The target is a DNA-binding MarR family transcriptional regulator from Streptosporangiales.

Target sequence: MEKAWLEPDEQDVWRGFLRMNAWIYDELEHDLRTRDGLSLIEYGILAHLSEAPGQRMRMRNLAETVIVSKSRLSHQIARLERDGNVRRENCEDDRRGFWAILTDKGAETLGRAAPGHATRVRSLMFDRLSREQVDQLRKIVDTLGGDHPDQGVRRGGRGGGREARGDRTTPD

Starting minibinder sequence: SDDFDEEIEEDFQMMLYMIQQYGVYPTEEEQEIIREGGFTALFDYLFEKVPDPFLAEAIFLKVYSALQ

A model of the two together, with the target as the first chain:
């Protein structure tokens, strides 16, 4: 790793991006904990479960979706379960697997938290940006986080070319 | 709320453990600043105290990805 591996302006952008990401996380985490009694990860878990078919997800799929290790997810799920917001059940087809299931209380918890959280996200990011900047940011996010061109023939042959990946997102 | 306090402290202790693996040992006063200021404070601390900014970045990313 070289001192000047990135160009100086690229280094400034990259470090600014990292620090901004940390700051937004800290602000959202503090706001959710203070107002709603939830961590940011817990909020994300509830939100994903609420949008999932049957309001449930396999634990491994949930870990991939919220981008955390299975061990960290289990800790967060245990707390949500203790509070009555989520429950776990063994999978019928895989006794080593578990469903994480949103309870009625969990849906209610999410419903109370979501308006304030959305307002805080708007105030931290979108209220500070012009409409053109929001459009540019969307393009940047799509470019950096979207499909890689070298995956042209994805596993599209698995009958799963279903809506999950391509149908809900436009740039898949 | 007591569960939140325990979880926050557990995350903080894990963060301390991880940065110590790179020879980074905040004083008691520095630890309190980081505890209060979250990932933002950790970022600023690492880039101030770790002479190699690429190492500071690597340590930060390791901790941030593990604990967010």
């Amino acid at each position: 790793m070289e001192k000047a591996w990135l160009e100086p302006d690229e280094q400034d952008v990259w470090r600014g991006f990292l620090r901004m990401n940390a700051w937004i996380y800290d602000e959202l985490e503090h706001d959710l904990r203070t107002r709603d009694g939830l961590s940011l990860i817990e909020y994300g878990i509830l939100a994903h479960l609420s949008e999932a078919p049957g309001q449930r997800m396999r634990m491994r799929n949930l870990a991939e979706t919220v981008i955390v290790s299975k061990s960290r997810l289990s800790h967060q799920i245990a707390r949500l379960e203790r509070d009555g917001n989520v429950r776990r059940e063994n999978c019928e087809d895989d006794r080593r697997g578990f469903w994480a299931i949103l309870t009625d209380k969990g849906a209610e918890t999410l419903g109370r938290a979501a308006p304030g959280h959305a307002t805080r996200v708007r105030s931290l990011m979108f209220d500070r940006l012009s409409r053109e900047q929001v459009d540019q940011l969307r393009k940047i996010v799509d470019t950096l986080g979207g499909d890689h061109p070298d995956q042209g023939v994805r596993r599209g042959g698995r009958g799963g070319g279903r809506e999950a990946r391509g149908d809900r997102t436009t740039p898949d | 709320s007591d569960d939140f306090d325990e979880e926050i402290e557990e995350d903080f202790q894990m963060m301390l453990y991880m940065i110590q693996q790179y020879g980074v040992y905040p004083t008691e006063e520095e630890q309190e600043i980081i505890r209060e200021g979250g990932f933002t404070a950790l970022f600023d601390y690492l880039f101030e105290k770790v002479p190699d900014p690429f190492l500071a970045e690597a340590i930060f990313l390791k901790v941030y990805s593990a604990l967010q």

All structures and outcomes here come from computation, and none has been measured in an experiment.

The first round makes the substitution Phe47Leu in the binder's third helix, and the predicted hold on the target loosens. Both side chains rest against the target's Arg15, but a flat ring may cover an arginine better than a branched leucine can. The binder's Glu57 also shifts, trading a hydrogen bond to the target's Trp14 for contacts with Gln11 and Arg15, and the binder's Tyr64 loses some of its contacts. The starting design remains the current lead.

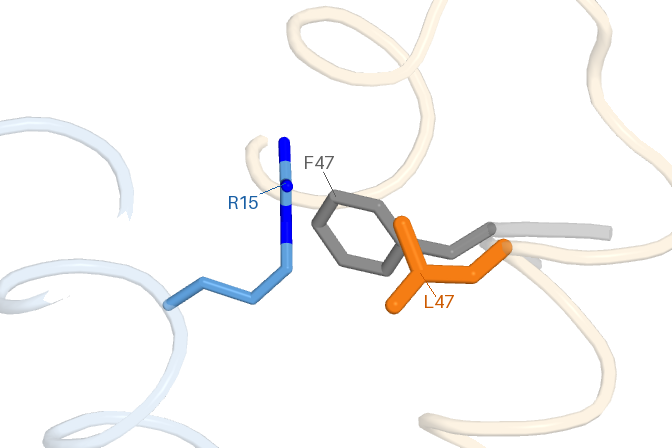
Phe47Leu beside the target's Arg15, with the old side chain in gray, the new one in orange and target residues in blue. Each close-up shows one of several predicted models, with close polar atoms joined by dashes; the text follows the consensus of the predictions, so the two can differ.

The binding call for Phe39Asp, in the same helix, is a large predicted loss. The phenylalanine lies against the target's Ala22 and Tyr25 while its backbone hydrogen-bonds to Asp26. Aspartate keeps the backbone bond but gives up the packing and brings a negative charge close to that acidic target residue. Lost nonpolar contact and charge repulsion probably both contribute, and Phe39 stays.

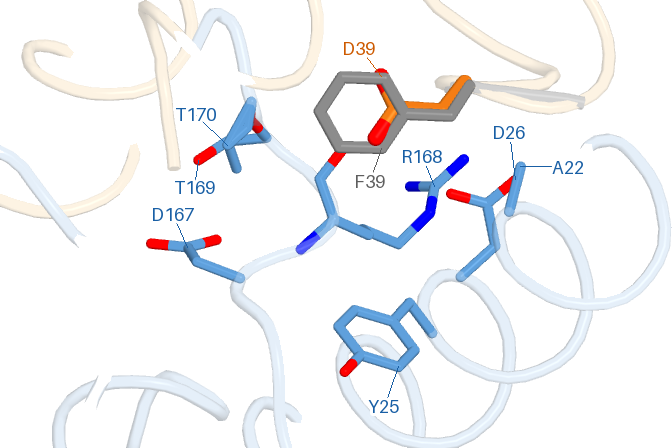
Phe39Asp with the target's Ala22, Tyr25 and Asp26.

In the Phe4Leu variant, the modelled interaction with the target is essentially preserved. From the binder's first helix, phenylalanine touches the target's Arg33, Gly37, Leu38 and Arg79. Leucine covers nearly the same patch, exchanging Gly37 for Ser39, so this spot does not seem to need a ring. The substitution is not carried forward.

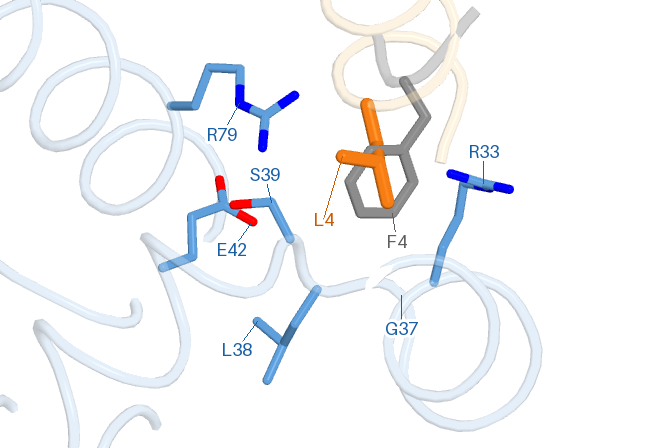
Phe4Leu among the target's Arg33, Gly37, Leu38, Ser39 and Arg79.

With Asp44Phe and Leu67Pro together, the predicted hold loosens drastically. No reliable bound arrangement emerges, so only the old contacts offer clues. The binder's Asp44 forms a salt bridge with the target's Arg19, which phenylalanine cannot do. The binder's Leu67 makes a backbone hydrogen bond to the target's Arg72, and proline could distort that end of the fourth helix. Either substitution might be responsible, and both are dropped.

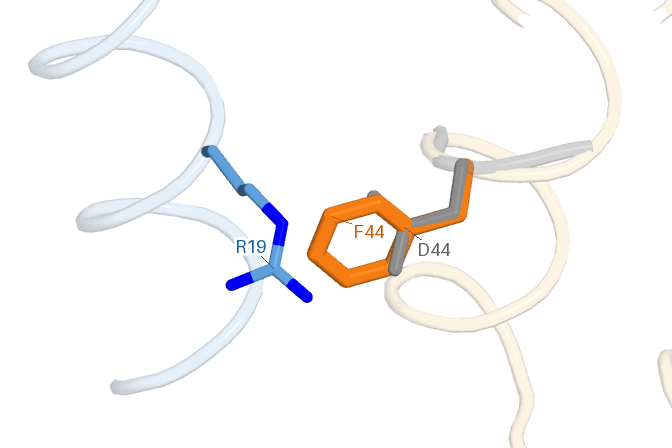
Asp44Phe near the target's Arg19, with the variant overlaid on the earlier design's pose.

For Gln68Arg, at the binder's C-terminus, the computed binding call is a gain. Like glutamine, arginine lies against the target's Tyr25 and makes a backbone hydrogen bond to Arg72. It also adds a hydrogen bond to the backbone of the target's Ile67. Its longer reach and hydrogen-bond donors suit a backbone carbonyl, which plausibly explains the improvement. This variant becomes the current lead.

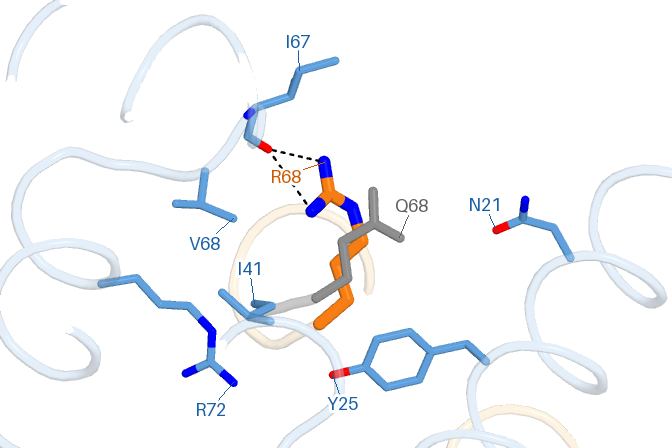
Gln68Arg with the target's Tyr25, Ile67 and Arg72.

Phe4Leu is now tried alongside Arg68, and the interaction is again predicted to be preserved. Leucine touches the same four target residues as phenylalanine: Arg33, Gly37, Leu38 and Arg79. The binder's Pro53 slips away from the target's Arg15 at no evident cost. The current lead keeps Phe4.

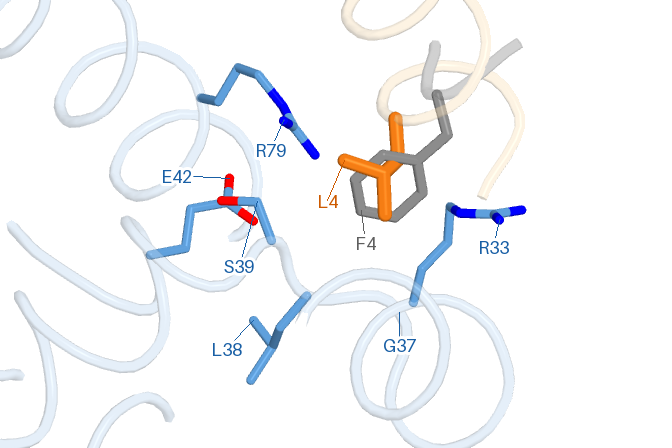
Phe4Leu beside the target's Arg33, Gly37, Leu38 and Arg79.

With Leu67Trp, the binder's modelled hold loosens sharply. Locally, tryptophan looks attractive: it retains the backbone bond to the target's Arg72, packs against Tyr25 and Arg72, and hydrogen-bonds to Tyr25. However, the neighboring binder residue Arg68 trades its backbone bond to Arg72 for one to the target's Val68, and the binder's Glu7 and Pro53 each lose a contact. The bulkier side chain may be nudging the binder out of position. Leu67 stays.

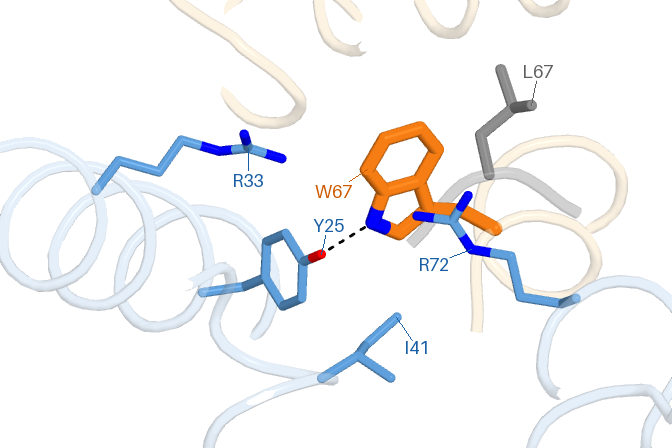
Leu67Trp with the target's Tyr25 and Arg72.

The predicted binding call for Glu7Thr, in the first helix, is no real change. Glutamate hydrogen-bonds to the target's Gln76, whereas the shorter threonine finds no lasting partner. That bond apparently contributes little, perhaps because water can satisfy the same groups. The current lead is unchanged.

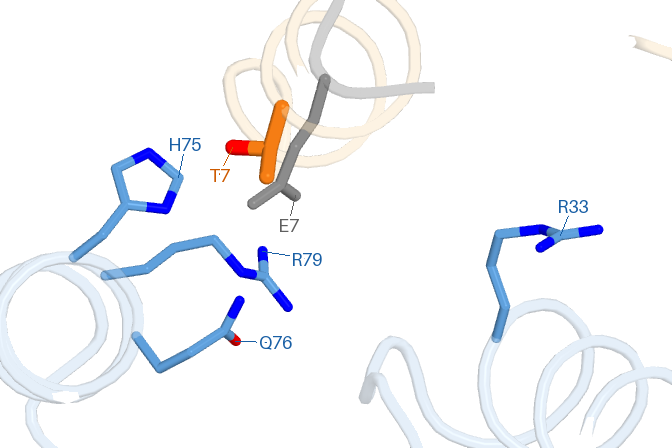
Glu7Thr near the target's His75, Gln76 and Arg79.

In the variant combining Phe39Asp and Phe60Met, the computed interaction is greatly weakened. The binder has no dependable placement, so the new contacts cannot be read. In the current lead, both phenylalanines touch the target's Ala22, and Phe39 also meets Tyr25. Phe39Asp was already very costly alone and could account for this result, leaving the effect of the methionine unknown. Neither is kept.

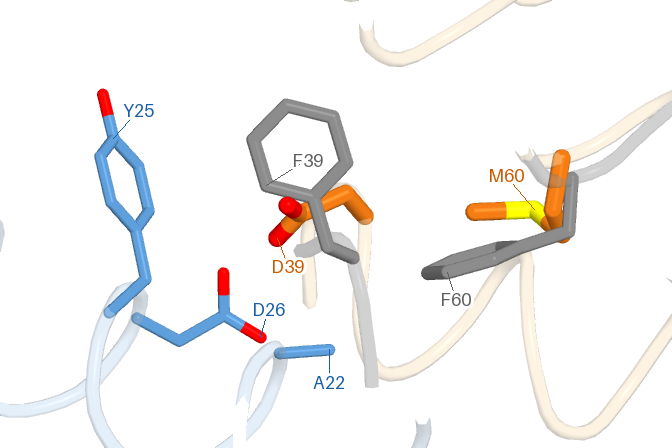
Phe39Asp and Phe60Met near the target's Ala22, Tyr25 and Asp26, with the variant overlaid on the earlier design's pose.

With Phe4Leu and Phe54Asn, the predicted hold tightens. Leucine occupies its familiar patch, touching the target's Arg33, Gly37, Leu38, Ser39 and Arg79. In the binder's fourth helix, Phe54 only grazes the target's Gln11 and Arg15, while asparagine makes a hydrogen bond to Arg15. The binder's Phe43, Pro53 and Phe60 each give up a packing contact.

Since Phe4Leu alone made no difference to this same design, the gain probably comes from Phe54Asn, which replaces an underused greasy ring with a polar partner for arginine. Both substitutions join Arg68 in the current lead.

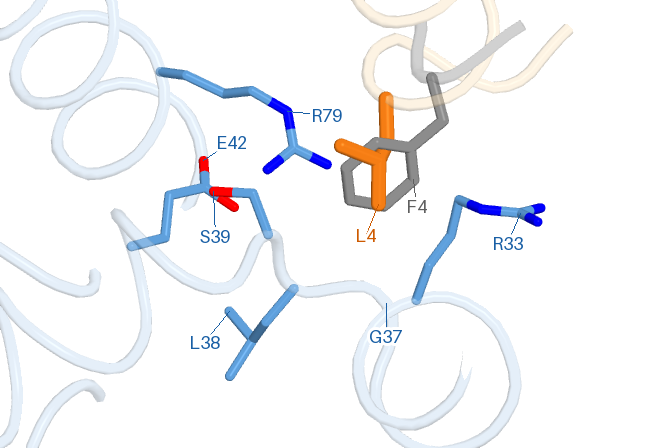
Phe4Leu with the target's Arg33, Gly37, Leu38, Ser39 and Arg79.

The binding call for Phe47Lys is a predicted loss. The ring packs against the target's Arg15, but lysine makes no consistent contact with the target, and its positive charge is a poor match for arginine. Leucine also fell short here, so the common factor appears to be removal of the aromatic face. Phe47 is retained.

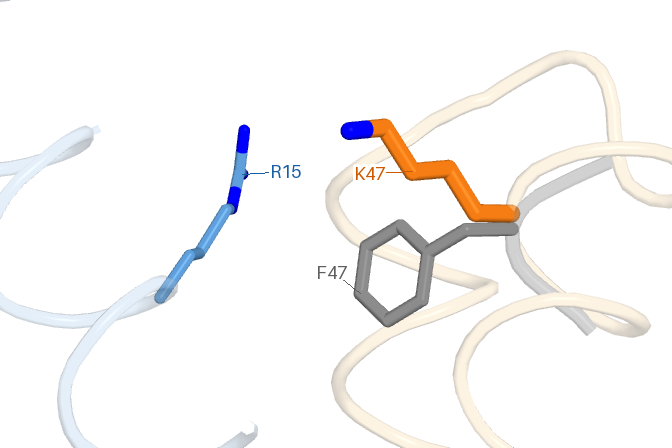
Phe47Lys next to the target's Arg15.

In the Tyr64Phe variant, the interaction is expected to be about as strong as before. Removing this fourth-helix residue's hydroxyl eliminates hydrogen bonds to both the side chain and the backbone of the target's Asn21. The ring still packs against Asn21 and Ala22 and now also meets Tyr25, while the binder's Phe60 regains its contact with Ala22. The added packing may offset the lost bonds. The current lead keeps tyrosine.

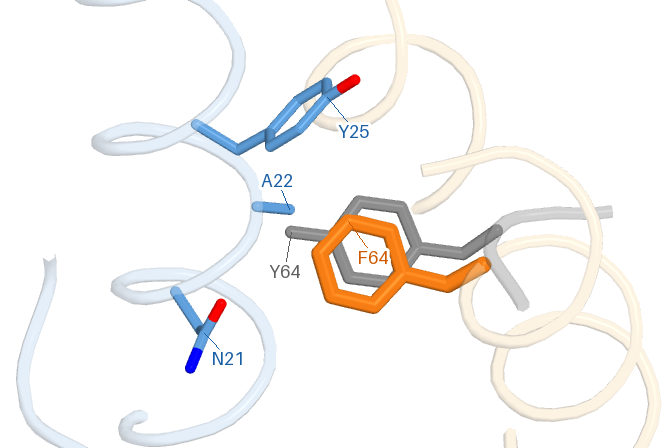
Tyr64Phe with the target's Asn21, Ala22 and Tyr25.

With Phe60Tyr and Leu67Arg, the computed hold becomes much looser. Position 60 only brushes the target with either ring. Arginine at binder position 67 behaves much as tryptophan did, packing against the target's Tyr25 and Arg72 and hydrogen-bonding to Tyr25. Meanwhile, the binder's Phe39 loses contact with Tyr25, and its Glu57 and Tyr64 each lose an interaction too. The resemblance suggests that a large side chain at 67 disturbs the fit, though the two substitutions cannot be separated here. Both are discarded.

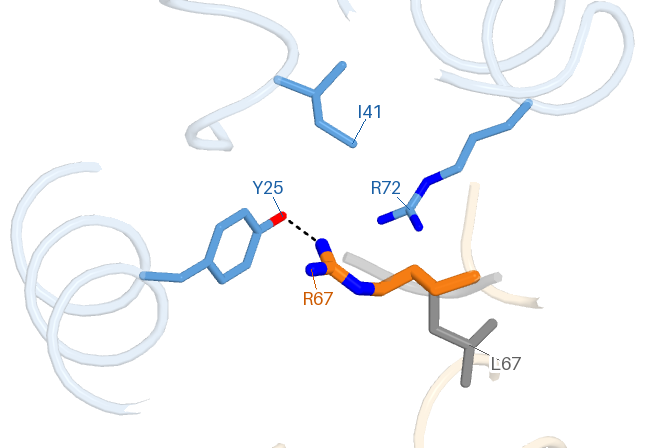
Leu67Arg with the target's Tyr25, Ile41 and Arg72.

For Glu30Asp, the modelled binding call is no change to speak of. This position is in the binder's second helix, and neither side chain keeps up any contact with the target. Shortening an acidic residue away from the interface would be expected to matter little, and the current lead stands.

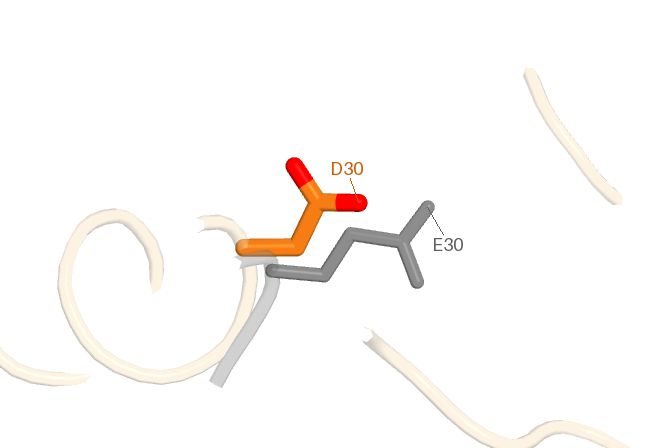
Glu30Asp, with no target residue close enough to be drawn.

In the variant carrying Glu7Gln and Phe39Leu, the predicted interaction is severely weakened. The binder's Glu7 touches the target's His75 and hydrogen-bonds to Gln76, while glutamine only skims that area. Leucine at 39 keeps the backbone bond to the target's Asp26 but packs against Ala22 instead of Tyr25, and the binder's Tyr64 loses much of its contact with Asn21 and Ala22. Position 7 tolerated threonine earlier, which makes the missing ring at 39 the likelier cause, although Phe39Leu is not tested alone. Neither is carried forward.

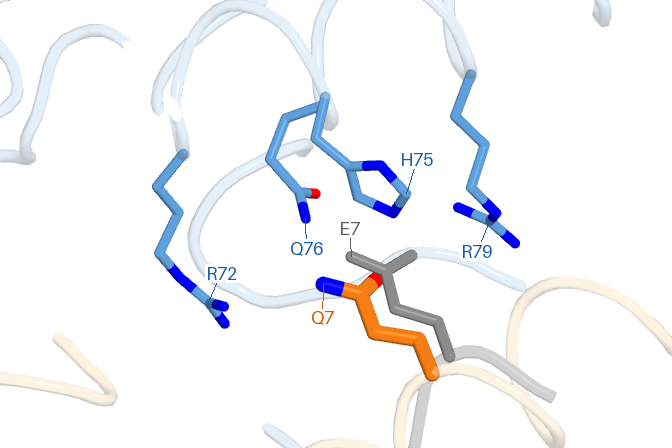
Glu7Gln near the target's Arg72, His75, Gln76 and Arg79.

With Asp11Asn, in the first helix, the predicted hold is practically unchanged. Aspartate forms a salt bridge with the target's Arg72, and neutral asparagine has no stable contact in its place. The contacts do not explain why this costs so little. Asp11 stays.

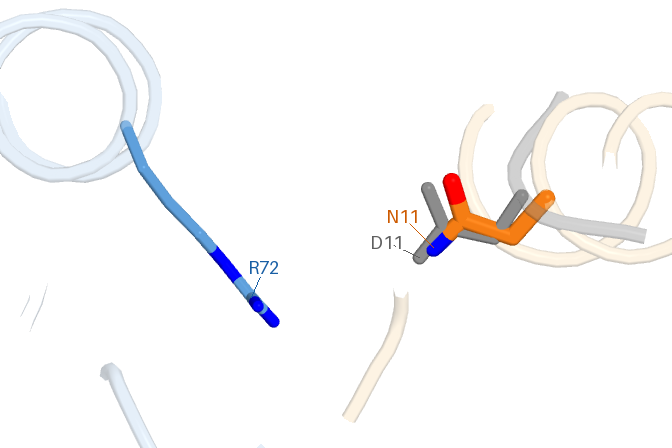
Asp11Asn beside the target's Arg72.

The best design overall carries Phe4Leu, Phe54Asn and Gln68Arg. It has a confidently modelled interface and is predicted to bind far better than the starting design.

Final sequence: SDDLDEEIEEDFQMMLYMIQQYGVYPTEEEQEIIREGGFTALFDYLFEKVPDPNLAEAIFLKVYSALR

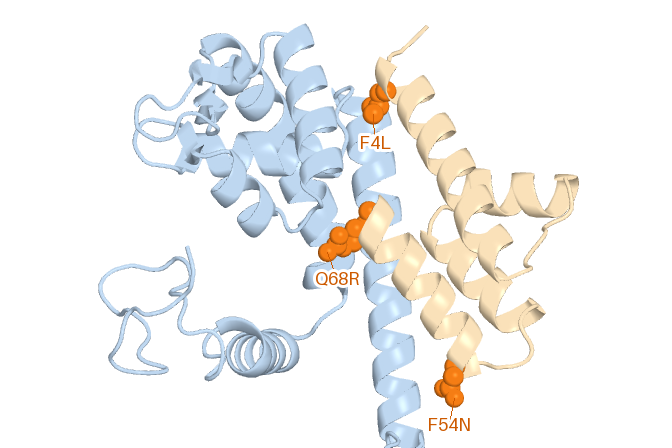
The final complex, with the target in pale blue, the binder in pale orange and the side chains that differ from the start as orange spheres.

Against this target, the predictions favor a binder whose third and fourth helices cover the stretch from the target's Arg15 to Asp26. They favor aromatic rings at binder position 39, against the target's Tyr25, and at 47, against Arg15. At binder position 54 they point to a small polar side chain that hydrogen-bonds to Arg15, and at 68 to a long donor such as arginine that reaches the backbone of the target's Ile67. The binder's Thr40, Phe43, Asp44, Glu57 and Leu61 also line the interface, but their individual contributions are untested.

There is more freedom elsewhere on the binder. Position 4 takes leucine or phenylalanine, position 64 takes tyrosine or phenylalanine, and the polar contacts at 7 and 11 each appear dispensable. The predictions argue against an acidic side chain next to the target's Asp26, against giving up the ring at binder position 39 or 47, and against a bulky replacement for the binder's Leu67, even one that adds contacts of its own.